# Fitting a nanobody to a DUF1499 protein

The surface this nanobody covers is made mostly of loops, with some strand residues and one side of a helix. It belongs to a DUF1499 domain-containing protein from Sporolactobacillaceae.

Target sequence: MSRNSGIQGVIDGKLAACPRTPNCVSSTHTDLNRYMAPIEYDGFTLEEAKKILVEVLGTLPKIEIKKNDGQYIYAEAKTFVFEFFNDVEFYFDEEEKVIHFRSASRLGFADLGTNKRRIQSVVARFYNRIDELKRKN

Starting nanobody: EVQLVESGGGLVQPGRSLTLSCAASGFTISSKTMGWYRQAPGKQRELVAAISTRYTAYADSVKGRFTISRDNAKNSIYLQMNSLRPEDTALYYCARIVPTGRGPKVDVWGQGTQVTVSS

Backbone model:
């Protein structure tokens, strides 16, 4: 029944901390168990980095971008079955040239590392795309 | 040449404090994720604190006692270690951490500085 997102977006330049649900990962969380380093985009503008990330998200299965506004991107990721959603949020820090992220399950359902693996896939594809673009220049 | 140089280790009594320093050269730390690892005798190297931009994260065993910080003007990071315990005895390493498709990876290590907490 909890089909609706509980995301809070960006408040005071920060994504929300991970909730207590299993498998949440964040680049801003203070507990190393849930922490992953943010994505670096040195050498690209905000708009270029957003375009690359949108492209990358489009290559992943069962991901739908729900908001793309300013320095913020929000996507839903679905599992195979009915109503199991994860919320994936990205916040672009223009000064530091990093993309902060948070990937969390809406329900208290254990997802056995799916949020972490999803973010790892995004990171890998993002850097591959950046490397391709640098080679063409 | 990219280098990380730690300092500030030593022998201290339980309950005391130490500040570790790490000076970076050959790159600018401001956009990088940096961290402190430690390795106790017979144990694997473990990440105890990380800092990226102005965000920090800590291992449960040190949370509330250790504080990582960064000074971009000095191109340095620090680890303030308060309320030290014998189990904090270890060789402490400064590290530059890069995100990868398989998780964080250290691509630059310092040589380490010894912290010994004993009566």
């Amino acid at each position: 029944m909890s089909r609706n997102s509980g995301i809070q977006g960006v408040i005071d330049g920060k994504l929300a901390a991970c909730p207590r649900t299993p498998n949440c990962v964040s680049s801003t969380h203070t507990d190393l168990n849930r922490y992953m380093a943010p994505i670096e985009y040195d050498g690209f503008t905000l708009e270029e980095a957003k375009k690359i990330l949108v492209e990358v998200l489009g290559t992943l299965p069962k991901i739908e971008i729900k908001k793309n506004d300013g320095q913020y991107i929000y996507a839903e990721a679905k599992t195979f079955v009915f109503e199991f959603f994860n919320d994936v949020e990205f916040y672009f820090d223009e000064e530091e040239k990093v993309i902060h992220f948070r990937s969390a399950s809406r329900l208290g359902f254990a997802d056995l590392g799916t949020n972490k693996r999803r973010i790892q896939s995004v990171v890998a594809r993002f850097y591959n795309r950046i490397d391709e673009l640098k080679r063409k220049n | 040449e990219v280098q990380l140089v730690e300092s500030g280790g030593g022998l201290v009594q339980p309950g005391r404090s130490l500040t570790l320093s790490c000076a970076a050269s050959g790159f600018t730390i401001s956009s990088k994720t940096m961290g402190w690892y430690r390795q106790a005798p017979g144990k694997q190297r473990e990440l105890v604190a990380a800092i990226s931009t102005r965000y920090t994260a800590y291992a449960d065993s040190v949370k509330g006692r250790f504080t990582i910080s960064r000074d971009n003007a000095k191109n340095s990071i620090y680890l303030q270690m308060n309320s030290l315990r014998p189990e904090d005895t270890a060789l402490y390493y400064c590290a530059r951490i890069v995100p990868t498709g398989r998780g964080p990876k250290v691509d630059v290590w310092g040589q380490g500085t010894q912290v010994t907490v004993s009566s």

Residues are numbered sequentially along each chain, not by an antibody scheme. The binder's CDR1 faces an acidic patch formed by target Glu40, Asp42 and Glu96. CDR2 lies along the target loop from Thr28 to Pro38, and CDR3 reaches between target Ala37 and the helix carrying Tyr127.

Each mutant is compared with the working design, the best sequence so far. All structures and changes in binding described here come from computation, not experiment.

## 1. Ser31Asp

With Ser31Asp in CDR1, the modelled interaction gets weaker. The serine only grazes target Glu40, Asp42, Glu96 and Val98, so aspartate would bring a negative charge near three others. Repulsion is plausible, although the mutant has no reliable pose to confirm it. The starting sequence remains the working design.

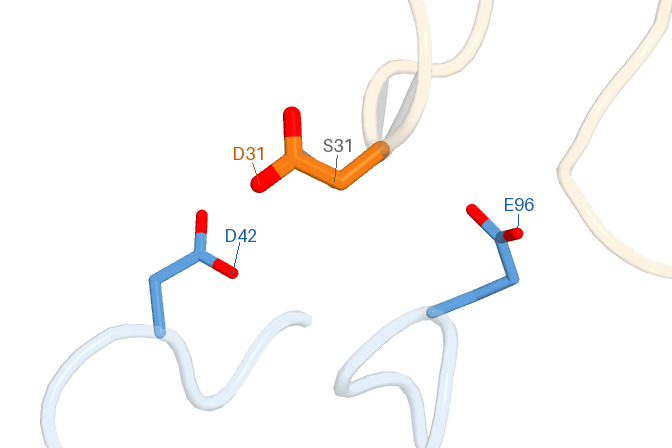
Ser31Asp laid onto the earlier design's pose, with the old side chain gray, the new one orange and target Asp42 and Glu96 blue. In every panel, a dashed line is a polar contact in that particular model; the description keeps to bonds found in a majority of the models.

## 2. Pro104Gln

Pro104Gln in CDR3 makes the modelled interaction much stronger. Proline has no consistent contact, whereas glutamine hydrogen-bonds to the backbone of target Ala37. Elsewhere, binder Arg70 gains a salt bridge with target Glu96, and binder Thr53 and Arg102 gain backbone hydrogen bonds to target Glu96 and Gln120, respectively. The amide may anchor CDR3 and help the rest settle. This becomes the working design.

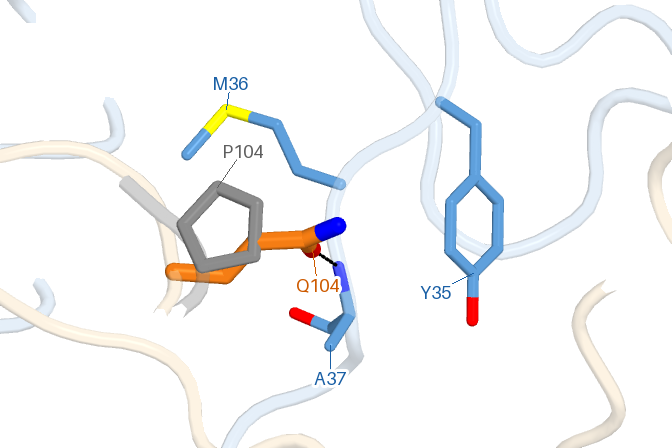
Pro104Gln beside target Tyr35, Met36 and Ala37.

## 3. Thr33Asp and Gly101His

Combining Thr33Asp in CDR1 with Gly101His in CDR3 gives a mutant that badly underperforms in silico. Thr33 rests against target Ala37, and Gly101 skims the target helix at Gln120, Val123 and Ala124. The mutant cannot be placed with confidence. Burying a charge or crowding the helix could be responsible, and neither mutation is kept.

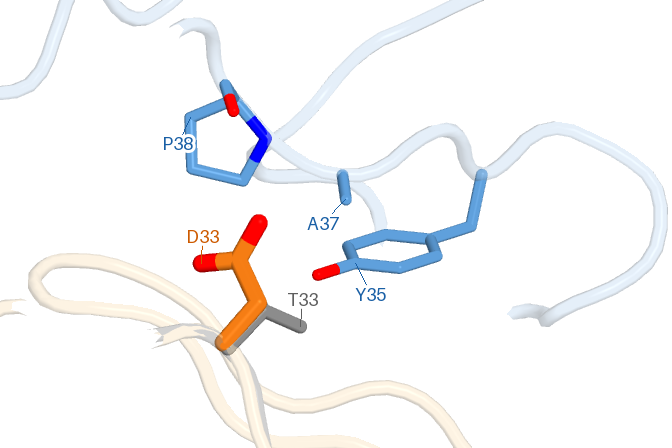
Thr33Asp laid onto the earlier design's pose, near target Tyr35, Ala37 and Pro38.

## 4. Arg54Thr and Gly101Tyr

When Arg54Thr in CDR2 accompanies Gly101Tyr, the modelled interaction gets much weaker. Arg54 hydrogen-bonds to the backbone of target Gly13, despite the like charge of target Lys14 nearby. The shorter threonine loses that bond. Tyr101 meets target Ala124, but binder Asp60 and Lys63 lose their hydrogen bonds to target Asn33 and Thr30. Either mutation could be at fault, and both are dropped.

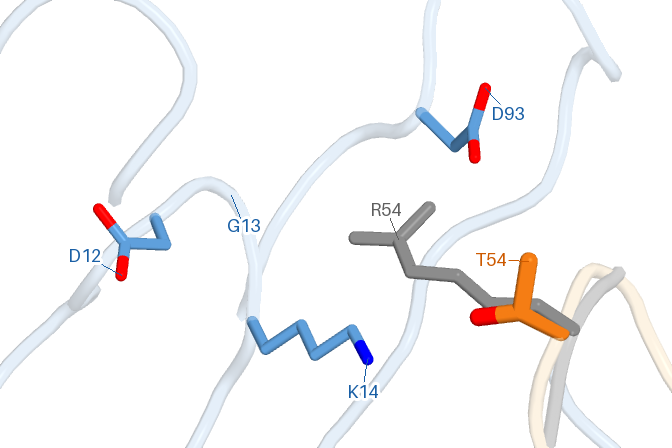
Arg54Thr with target Asp12, Gly13, Lys14 and Asp93.

## 5. Tyr58His

Tyr58His in CDR2 leaves the modelled interaction about the same. Both residues form backbone-to-backbone hydrogen bonds with target Thr30 and Leu32, which probably explains the tolerance: such bonds need no particular ring. Binder Lys63 stops packing against target Thr30 at no evident cost. The working design keeps tyrosine.

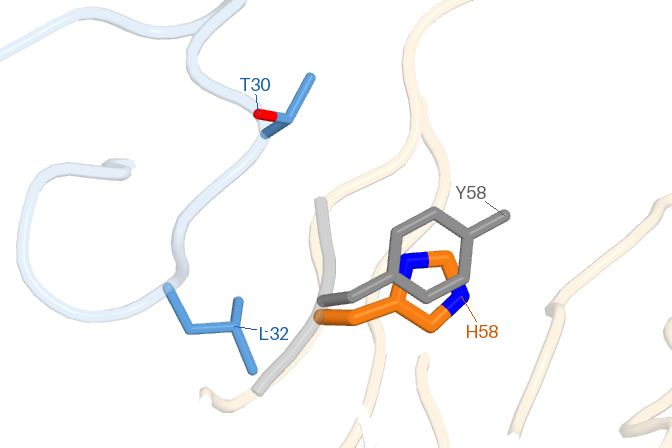
Tyr58His alongside target Thr30 and Leu32.

## 6. Ala57Thr and Gly103Asp

The mutant with Ala57Thr in CDR2 and Gly103Asp in CDR3 underperforms in silico and is set aside. Threonine retains alanine's packing against target Thr30, Leu32 and Tyr35 and adds hydrogen bonds to that loop's backbone. Asp103 only brushes target Gln120. However, binder Ala50 loses its packing against target Tyr35, and binder Asp60 its bond to target Asn33. The new bonds may come at the expense of overall fit.

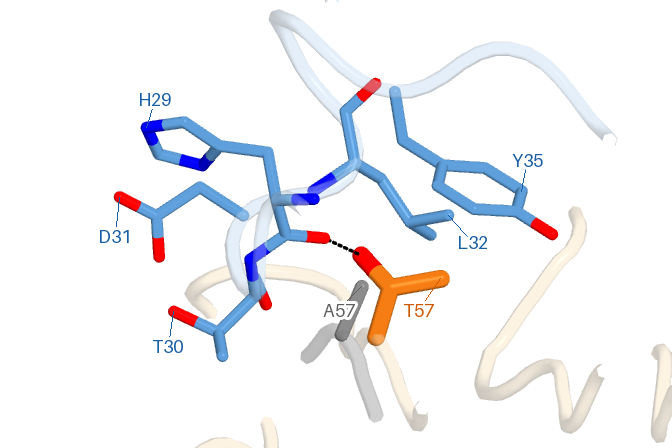
Ala57Thr among target His29, Thr30, Asp31, Leu32 and Tyr35.

## 7. Pro99Phe

Pro99Phe in CDR3 greatly weakens the modelled interaction. The compact proline nestles against target Ala37 and Tyr127, while the phenylalanine mutant yields no dependable pose. A hydrophobic ring might seem suitable here, but it is probably too large for the space. Proline stays.

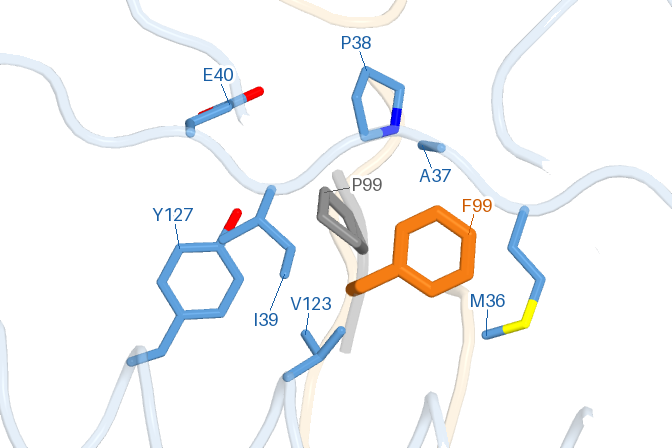
Pro99Phe laid onto the earlier design's pose, with target residues including Ala37, Val123 and Tyr127.

## 8. Arg54Lys and Arg102Ser

Together, Arg54Lys in CDR2 and Arg102Ser in CDR3 roughly match the working design in silico. Lys54 gives up the hydrogen bond to target Gly13 but lies against target Lys14. Ser102 preserves the bond to target Gln120, which uses the binder's backbone and so apparently does not need arginine. Neither mutation is adopted.

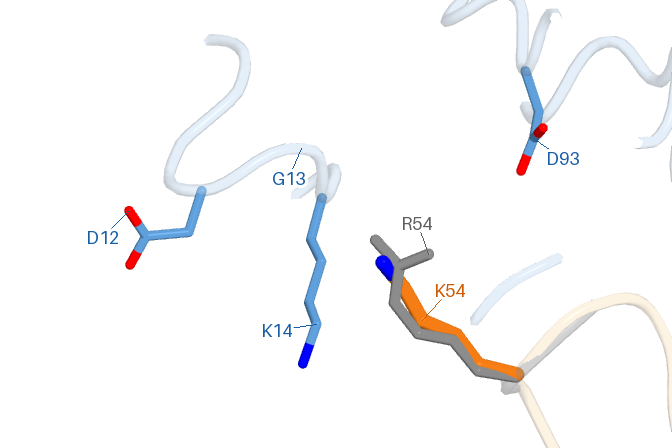
Arg54Lys near target Asp12, Gly13, Lys14 and Asp93.

## 9. Ser30His and Gly101Phe

With Ser30His in CDR1 and Gly101Phe in CDR3, the modelled interaction gets weaker. Both replace glancing contacts with closer ones: His30 hydrogen-bonds to target Glu96, and Phe101 presses against target Ala124. Meanwhile, binder Thr53, Asp60 and Lys63 lose hydrogen bonds to the target, suggesting that added bulk shifts the nanobody. The pair is discarded.

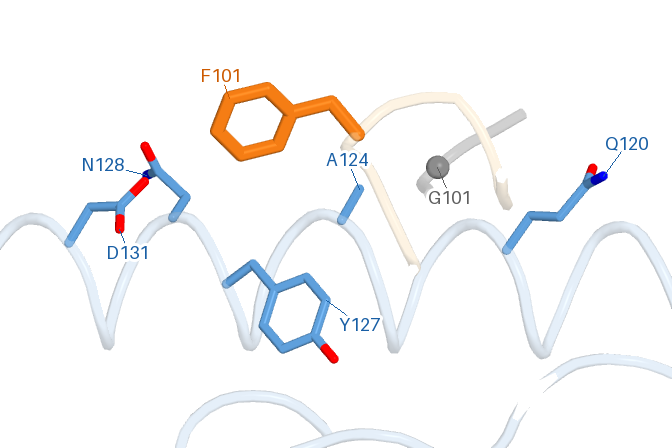
Gly101Phe facing target residues including Gln120, Ala124 and Tyr127.

## 10. Ser31Arg and Thr33Tyr

Ser31Arg and Thr33Tyr, both in CDR1, underperform by a wide margin in silico. Arg31 turns serine's hydrogen bond with target Asp42 into a salt bridge, and Tyr33 reaches target Tyr35 as well as Ala37. Binder Arg54 also pairs with target Asp93. Yet binder Lys32 loses its salt bridge with target Glu40, and binder Ala50 and Thr53 lose contacts too. The larger residues may displace their neighbours, and neither is retained.

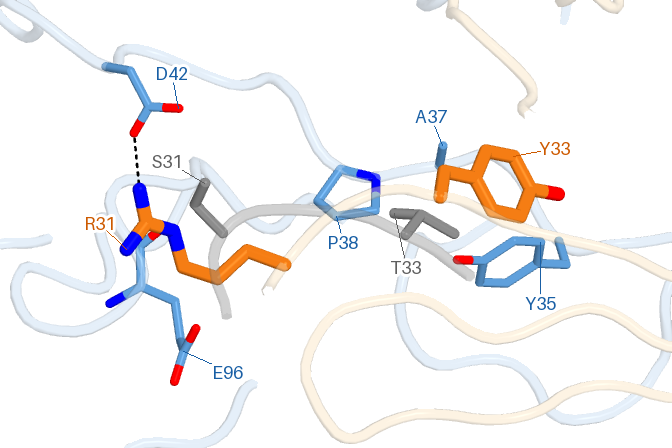
Ser31Arg and Thr33Tyr with target Tyr35, Ala37, Pro38, Asp42 and Glu96.

## 11. Pro99Tyr

After Pro99Tyr, the modelled interaction is far weaker. Tyrosine keeps proline's partners, adds target Met36 and Val123, and hydrogen-bonds to the backbone of target Ala37. Farther away, binder Thr53 and Arg70 lose their bonds to target Glu96, as does binder Asp60 to target Asn33. As with phenylalanine, the ring seems too big to fit without disturbing the interface. The mutation is rejected.

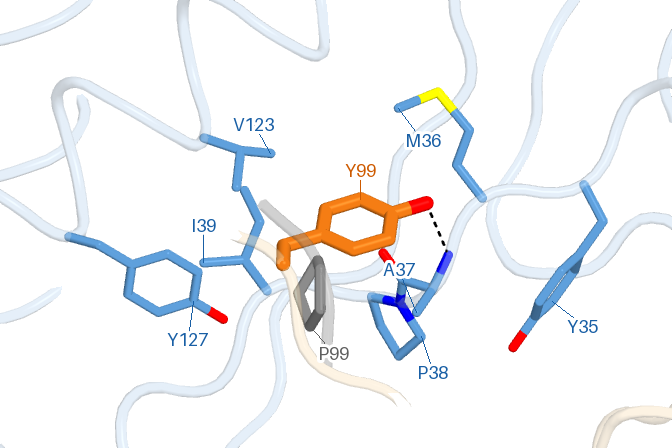
Pro99Tyr amid target residues including Met36, Ala37, Val123 and Tyr127.

## 12. Arg54Thr and Gly101Pro

Pairing Arg54Thr with Gly101Pro sharply weakens the modelled interaction. Thr54 again lacks the hydrogen bond to target Gly13, while Pro101 sits against target Ala124. Proline also restricts a backbone that glycine leaves flexible, which may matter here. Because both Arg54Thr mutants also replace Gly101, the effects cannot be separated. The working design stands.

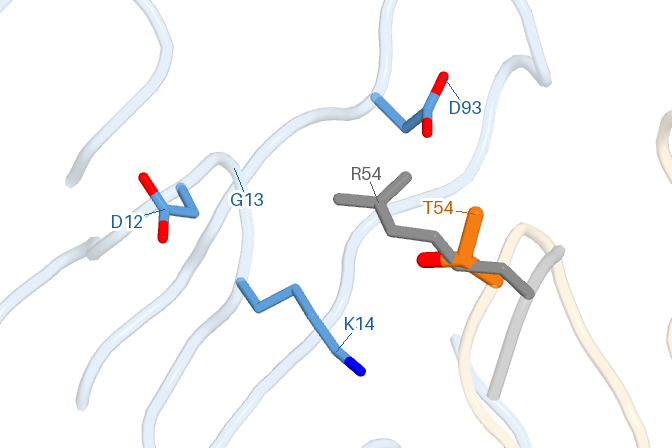
Arg54Thr opposite target Asp12, Gly13, Lys14 and Asp93.

## 13. Thr56Ala

Thr56Ala in CDR2 outperforms the working design in silico. Both residues make only marginal contact with target His29 and Thr30, and binder Thr53 and Asp60 actually lose hydrogen bonds to the target. The contacts do not explain the gain. Ala56 joins Gln104 in the working design.

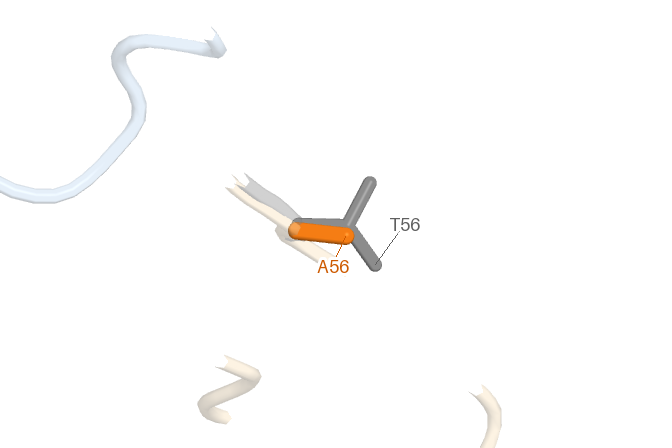
Thr56Ala, with no target residue close enough to be drawn.

## 14. Ala50Met and Ala56Asn

The CDR2 mutations Ala50Met and Ala56Asn leave the modelled interaction much weaker. Ala50 lies against target Tyr35, while Ala56 hardly reaches the target. Methionine may overfill a space suited to a methyl group, but no trustworthy pose emerges, and asparagine could contribute. Both alanines stay.

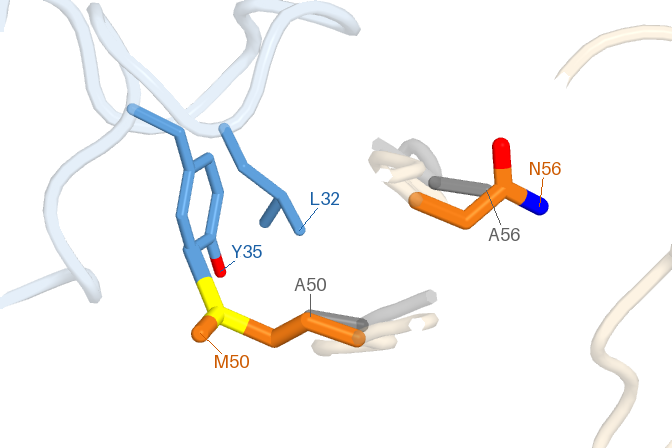
Ala50Met and Ala56Asn with target Leu32 and Tyr35.

## 15. Ser30Val

Ser30Val in CDR1 makes little difference to the modelled interaction. In the working design, serine now rests against target Glu96, and valine does likewise. Binder Asn72 loses a hydrogen bond to that glutamate without apparent penalty. The serine hydroxyl seems dispensable, but valine offers no advantage and is not kept.

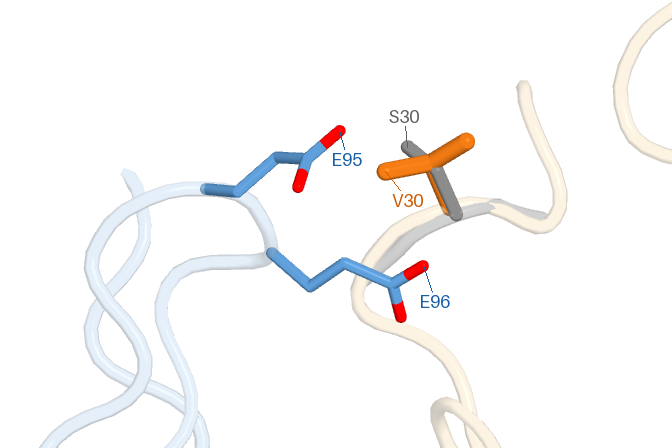
Ser30Val next to target Glu95 and Glu96.

## 16. Ser30His

On its own, Ser30His performs on a par with the working design in silico. Like valine, histidine maintains packing against target Glu96 while binder Asn72 loses its bond. This points to Gly101Phe as the likelier liability in mutant 9, although the working design has since changed at position 56. Serine remains.

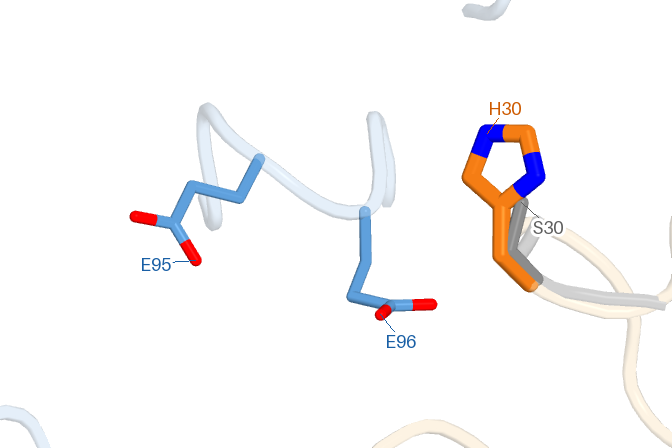
Ser30His next to target Glu95 and Glu96.

## 17. Ala56Ile and Gly101Lys

The mutant carrying Ala56Ile and Gly101Lys underperforms severely in silico and is dropped. Both original residues touch the target only lightly, and their replacements cannot be positioned reliably. Every mutant that replaces Gly101 fares worse, always with a second mutation, hinting that this position needs to stay small or flexible.

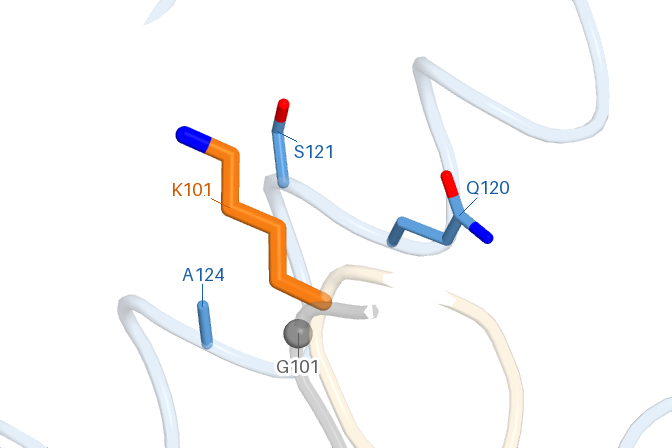
Gly101Lys beside target Gln120, Ser121 and Ala124.

## 18. Ser31Gly and Pro99Ala

With Ser31Gly in CDR1 and Pro99Ala in CDR3, the modelled interaction gets stronger. Where serine only skirts the acidic patch, Gly31 hydrogen-bonds through its backbone to target Glu96. Ala99 still meets target Ala37 and exchanges Tyr127 for Val123. Binder Arg54 gains a hydrogen bond to the backbone of target Asp12, and binder Asp60 regains its bond to target Asn33. Smaller residues may allow closer seating, though neither can be credited alone. Both are carried forward.

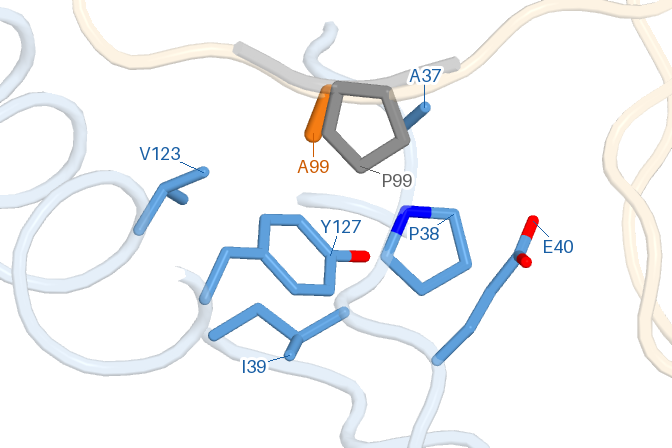
Pro99Ala with target residues including Ala37, Val123 and Tyr127.

## What this target wants from a binder

The best design overall carries Ser31Gly, Thr56Ala, Pro99Ala and Pro104Gln, and it far outperforms the starting nanobody in silico.

Final sequence: EVQLVESGGGLVQPGRSLTLSCAASGFTISGKTMGWYRQAPGKQRELVAAISTRYAAYADSVKGRFTISRDNAKNSIYLQMNSLRPEDTALYYCARIVATGRGQKVDVWGQGTQVTVSS

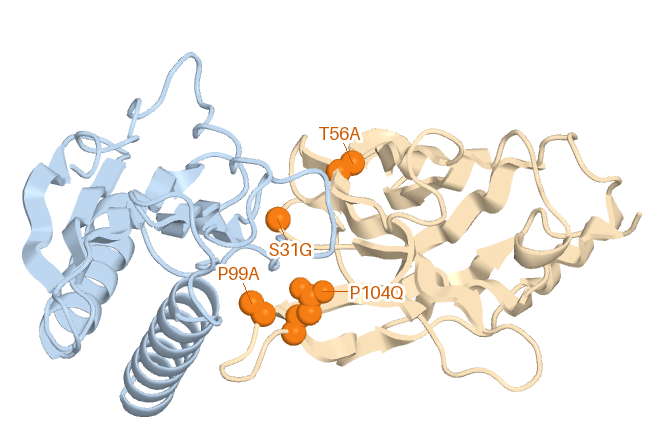
The whole final complex, with the target pale blue, the binder pale orange and side chains that differ from the start as orange spheres.

The predictions favor hydrogen bonds to the backbone of the target's loops. Glutamine at binder position 104, reaching target Ala37, gives the clearest single gain. Binder Arg54 and Tyr55 engage target Gly13, with lysine apparently tolerated at 54. Position 58 pairs its backbone with target Thr30 and Leu32, whether it is tyrosine or histidine.

Around these bonds, the favored design packs compact residues at binder positions 33, 50, 57 and 99 against the target loop bearing Tyr35 and Ala37. Positively charged Lys32 and Arg70 on the binder meet target Glu40 and Glu96. Alanine is preferred at binder position 56, glycine at 31 does well alongside alanine at 99, and position 30 accepts varied side chains.

The predictions argue against aspartate at binder position 31, aromatic rings at 99 and, less directly, replacing Gly101. Larger side chains often add a local contact while others disappear, so the models favor residues that fit without disturbing the rest of the interface.